User: The target is a lysozyme inhibitor LprI family protein from Methylophaga.

Target sequence: MRKTVLVMMGMGLISSIAHAESETHPCQSASDEKSMYDCLQQELKQAETKLSDVYDRLETRYKEDASELMDNPSQADYLAKAQDAWHQYRQTSCDFETYESRTGTGFGSIYTACLLEKTQQRTNYLQWFVDNP

Starting minibinder: VDEDEDGYYEDEDGEYEIEYNKEHNFEVFPSEDNEIGIVSIFGYADSLLDKIEITFFDKEGELYRSSISEEEYKELDVEELIELLLELFEEAKQ

All structures and binding outcomes here are computational predictions, and none has been measured.

Rate G43T+S47D as a change to the binder.

Advisor: Most likely neutral, so the starting design remains the reference. In the binder's fourth strand, Thr43 loses the backbone hydrogen bond Gly43 made to target Tyr37. Loop residue Asp47 keeps its backbone bond to target Glu48 and gains a salt bridge to target Lys45, but brings negative charge near Glu48. The pose shifts, and these effects may cancel.

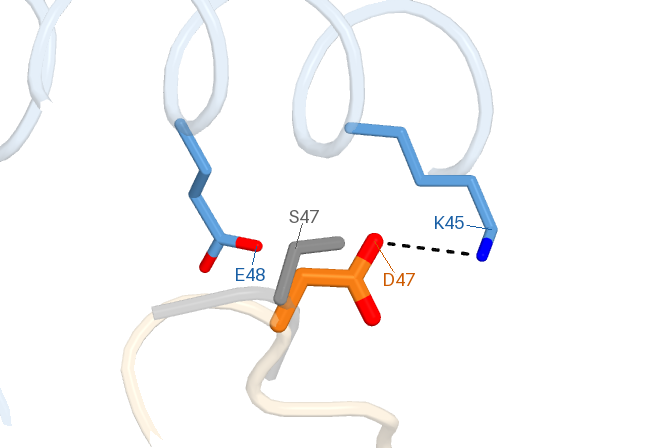
S47D near target Lys45 and Glu48, with the old side chain gray, the new one orange and target residues blue. Dashes in these pictures mark polar contacts in a single prediction; the discussion ignores those that don't recur across predictions.

User: Quick check on V39Y: gain, loss, or wash?

Advisor: A predicted gain, and it becomes the reference. Binder Val39, in the fourth strand, only packs against target loop residue Thr103. Tyrosine keeps that packing and adds a hydrogen bond to the Thr103 backbone, which plausibly explains the improvement.

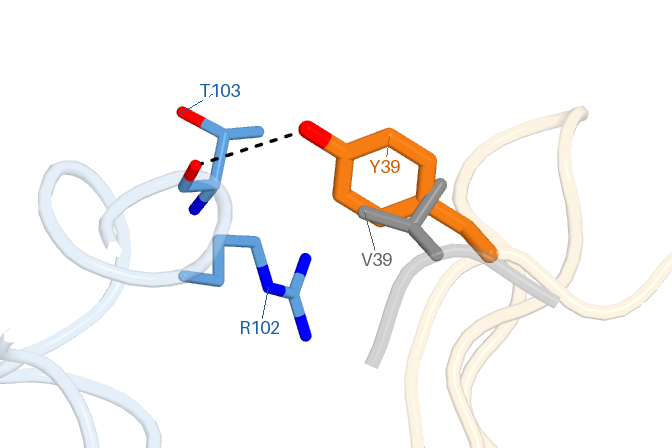
V39Y beside target Arg102 and Thr103.

User: What is the expected effect of F42N on binding?

Advisor: It is expected to diminish binding greatly, so the reference stands. Binder Phe42, in the same strand, lies against target Phe107 and Gly108, whereas asparagine only grazes Tyr37 and Gly108. A small polar side chain probably cannot cover this nonpolar patch.

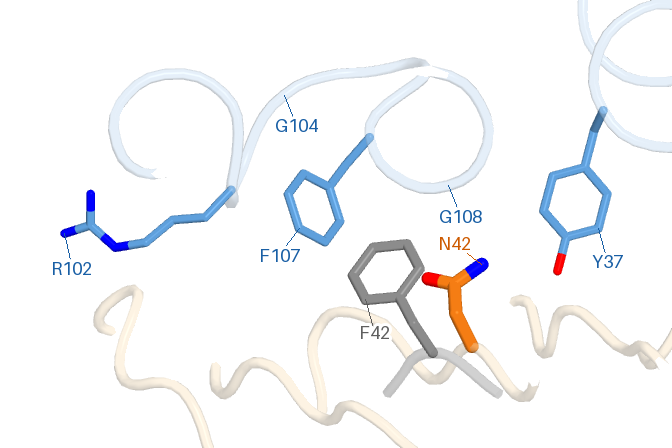
F42N with target Tyr37, Phe107 and Gly108.

User: How would you rate L63F+R65F?

Advisor: Most likely very harmful, and neither edit is kept. In the binder's sixth strand, Leu63 lightly brushes target Asp95 and Arg102, while Arg65 packs against target Gln91, forms a salt bridge with Asp95 and hydrogen-bonds to Tyr111. The variant has no reliable binding pose. Phenylalanine cannot supply arginine's polar bonds, but either edit could be responsible.

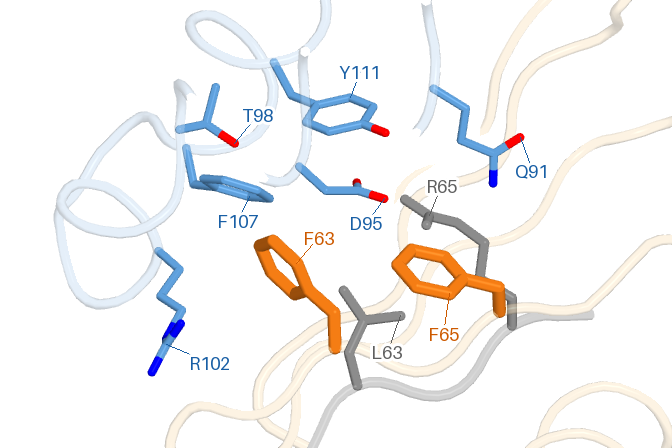
L63F+R65F with target Gln91, Asp95, Arg102 and Tyr111.

User: Is E19G a gain, a loss, or a wash?

Advisor: A predicted wash, leaving the reference unchanged. Binder Glu19, in the second strand, rests against target Lys34, and glycine makes no lasting contact. That interaction seems dispensable.

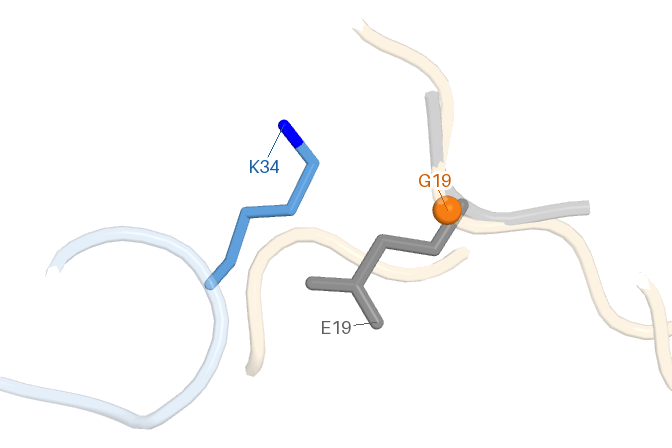
E19G beside target Lys34.

User: What should D46N+L48Y do to binding?

Advisor: It is expected to weaken binding sharply and is dropped. Binder Asp46, in the fourth strand, has a salt bridge to target Arg90 and a hydrogen bond to His87. Binder loop residue Leu48 nestles against target Glu48, Leu51, Trp86 and His87. No dependable pose emerges after the edits. Lost charge or added bulk could explain this, and the pair cannot distinguish them.

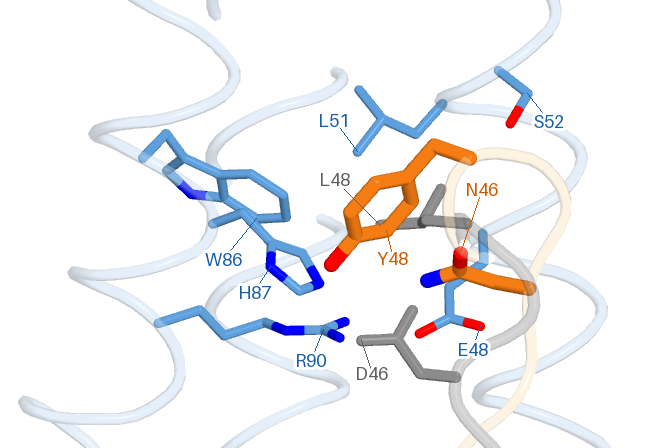
D46N+L48Y laid onto the reference pose, near target Glu48, Trp86, His87 and Arg90.

User: Give me a rating for E27W+L48Q.

Advisor: Very harmful, most likely, so the reference holds. Binder Glu27, in the third strand, packs against target Tyr37, and binder Leu48 occupies the site by target Leu51 and Trp86. The variant cannot be placed with confidence. Glutamine may be too polar for that site, though the bulky tryptophan could also be at fault.

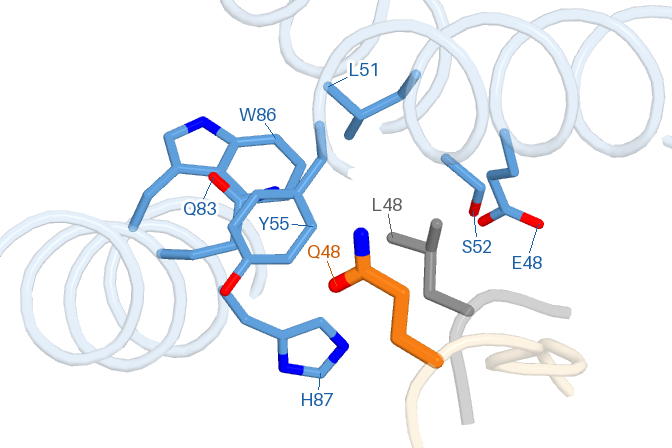
L48Q with target Glu48, Leu51, Trp86 and His87.

User: D46L alone: gain, loss, or wash?

Advisor: A large predicted loss, and it is not kept. Leucine can make neither of binder Asp46's bonds to target Arg90 and His87, and the pose becomes uncertain. Those bonds apparently matter more than any repulsion between the aspartate and nearby target Glu48.

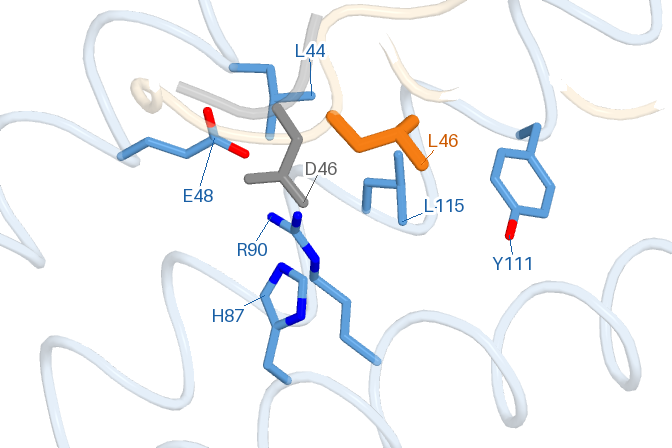
D46L laid onto the reference pose, near target Glu48, His87 and Arg90.

User: What effect is expected from L49F?

Advisor: It is expected to diminish binding, so binder Leu49 stays. Both leucine and phenylalanine pack against target His87 from this loop position, and the contacts do not explain the decline.

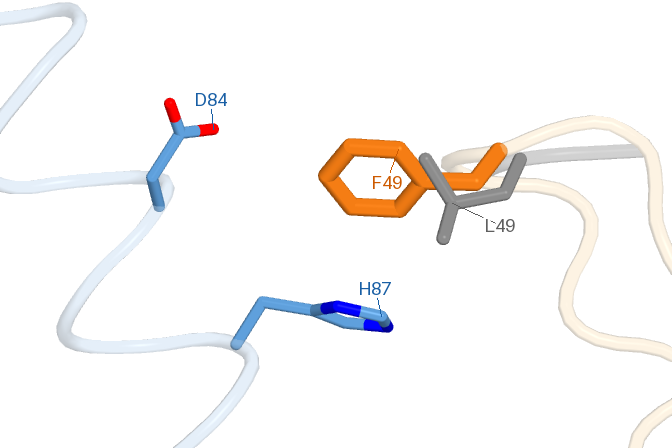
L49F beside target Asp84 and His87.

User: Rate N25P+R65P.

Advisor: Most likely very harmful, and both edits are discarded. Binder Asn25, in the third strand, packs against target Tyr37 and Gln41 and hydrogen-bonds to Asp38. Binder Arg65 engages target Gln91, Asp95 and Tyr111. With the prolines, no trustworthy pose is found. Proline lacks these polar groups and tends to disrupt strands, so either edit might damage the fold as well as the interface.

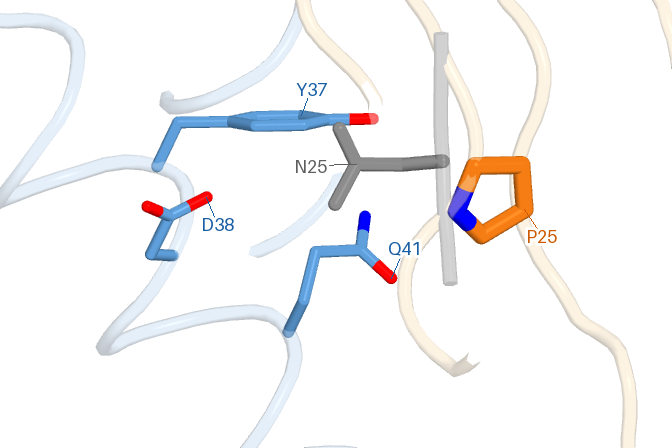
N25P with target Tyr37, Asp38 and Gln41.

User: Gain, loss, or wash for T55L?

Advisor: A predicted gain, giving a new reference that also carries V39Y. Binder Thr55, in the fifth strand, has no persistent target contact, but leucine reaches target Tyr111. Binder Phe42 also picks up target Tyr37 and Tyr111, and binder Leu63 settles against target Asp95. The longer nonpolar side chain probably fills out the packing around the target's aromatic rings.

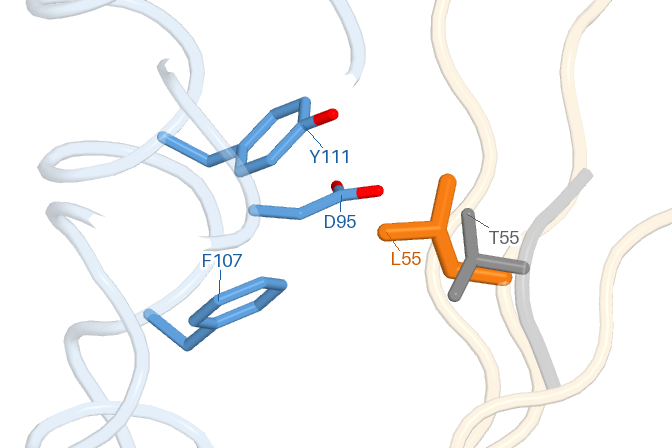
T55L with target Asp95, Phe107 and Tyr111.

User: How is F42K expected to affect binding?

Advisor: It is expected to reduce binding greatly, so the reference stands. Binder Phe42 now covers target Tyr37, Phe107, Gly108 and Tyr111, and lysine retains only Phe107. Together with F42N, this suggests the site needs a broad hydrophobic side chain.

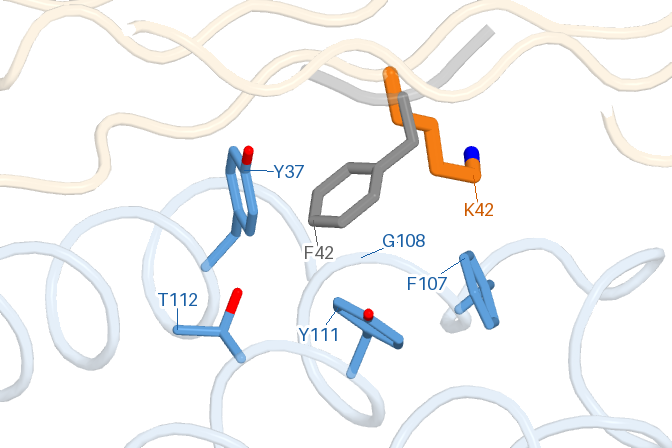
F42K with target Tyr37, Phe107, Gly108 and Tyr111.

User: How does S47Y rate?

Advisor: Beneficial, most likely, and it joins the reference. Tyrosine gives up binder Ser47's side-chain hydrogen bond to target Glu48, keeps the backbone bond and packs against target Lys45. Binder Glu23 also gains a salt bridge to that lysine. The added contact with Lys45 may account for the improvement.

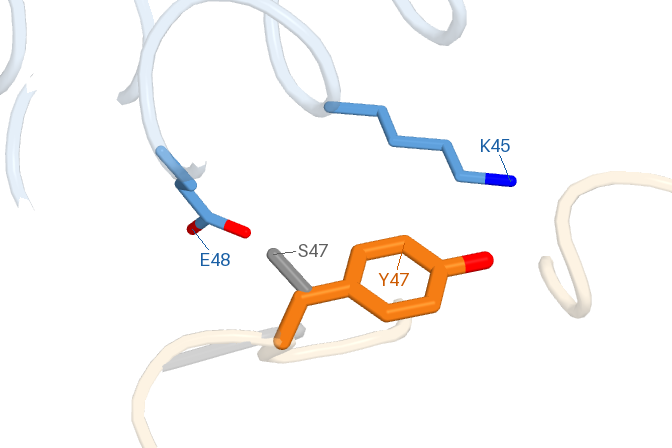
S47Y beside target Lys45 and Glu48.

User: Quick check on L55K: gain, loss, or wash?

Advisor: A large predicted loss, so binder Leu55 stays. Lysine still touches target Phe107 and Tyr111, as leucine does, and even adds a salt bridge to target Asp95. The contacts alone do not explain the drop, but partly burying a charge beside those rings may cost more than the bridge returns.

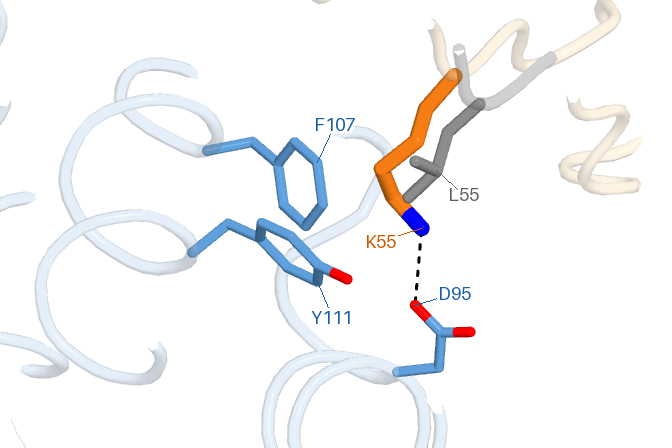
L55K with target Asp95, Phe107 and Tyr111.

User: What is the expected effect of I38L+Y47S?

Advisor: It is expected to enhance binding and becomes the reference. Restoring binder Ser47 trades the packing on target Lys45 for the side-chain hydrogen bond to target Glu48. Binder loop position 38 has no stable target contact as isoleucine or leucine. Only I38L separates this variant from the earlier T55L reference, which it also surpasses. That points to an indirect benefit from Leu38, though the contacts do not reveal how.

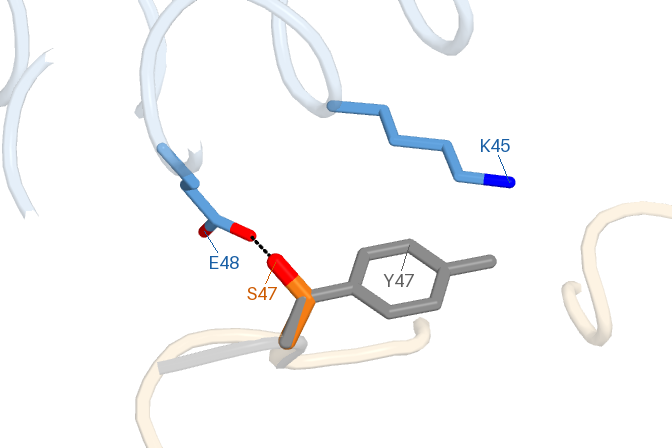
Y47S beside target Lys45 and Glu48.

User: Rate S40E.

Advisor: Most likely very harmful, and it is not adopted. Binder Ser40, in the fourth strand, just grazes target Arg102. Glutamate forms no salt bridge with it, nor any other lasting target contact. The contacts leave the size of the loss unexplained, though a longer, charged side chain may fit poorly here.

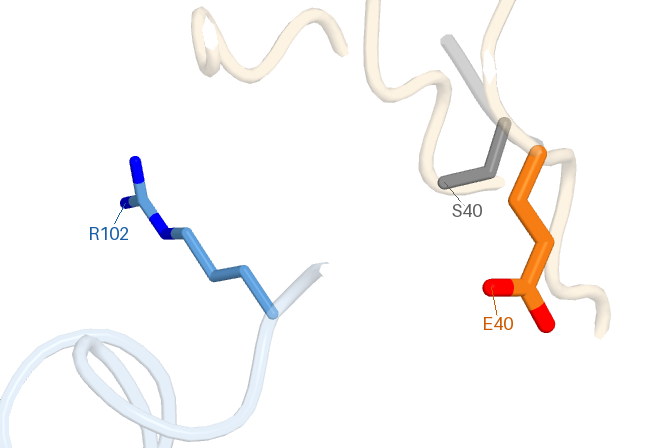
S40E beside target Arg102.

User: Which design comes out best overall?

Advisor: The one carrying I38L+V39Y+T55L, with Ser47 as at the start. It is predicted to bind far better than the starting design, and its modelled interface is confident.

Final sequence: VDEDEDGYYEDEDGEYEIEYNKEHNFEVFPSEDNEIGLYSIFGYADSLLDKIEILFFDKEGELYRSSISEEEYKELDVEELIELLLELFEEAKQ

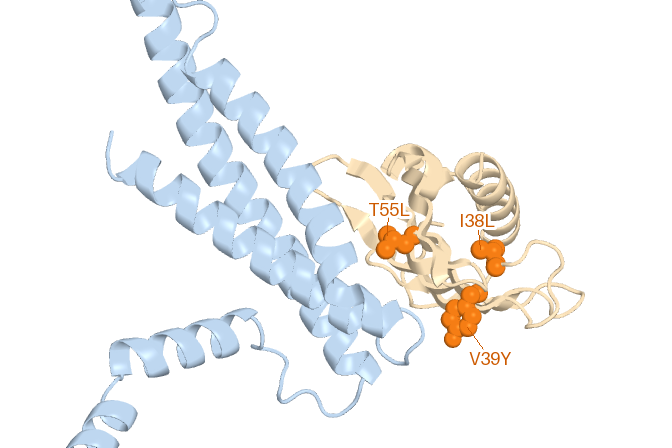
The final complex, with the target pale blue, the binder pale orange and side chains that differ from the start as orange spheres.

User: What does this target want from a binder?

Advisor: The predictions favor hydrophobic cover for the target's Tyr37, Phe107, Gly108 and Tyr111, supplied by binder Phe42 and Leu55, with Tyr44 and Phe57 packing alongside. They also favor binder Tyr39, which hydrogen-bonds to the target's Thr103 backbone, and an acidic binder Asp46 facing target Arg90 and His87.

Binder Leu48, against target Leu51 and Trp86, and binder Arg65, paired with target Asp95, look worth keeping, although both change only in paired edits. Elsewhere on the binder, leucine is preferred at 38 and 49, position 47 accepts serine or tyrosine, and Glu19 appears optional.

The predictions disfavor asparagine or lysine at binder position 42, lysine at 55, glutamate at 40, leucine at 46, phenylalanine at 49 and, more tentatively, prolines in the strands. An extra salt bridge is no guarantee of better predicted binding, especially if it brings charge into the aromatic patch.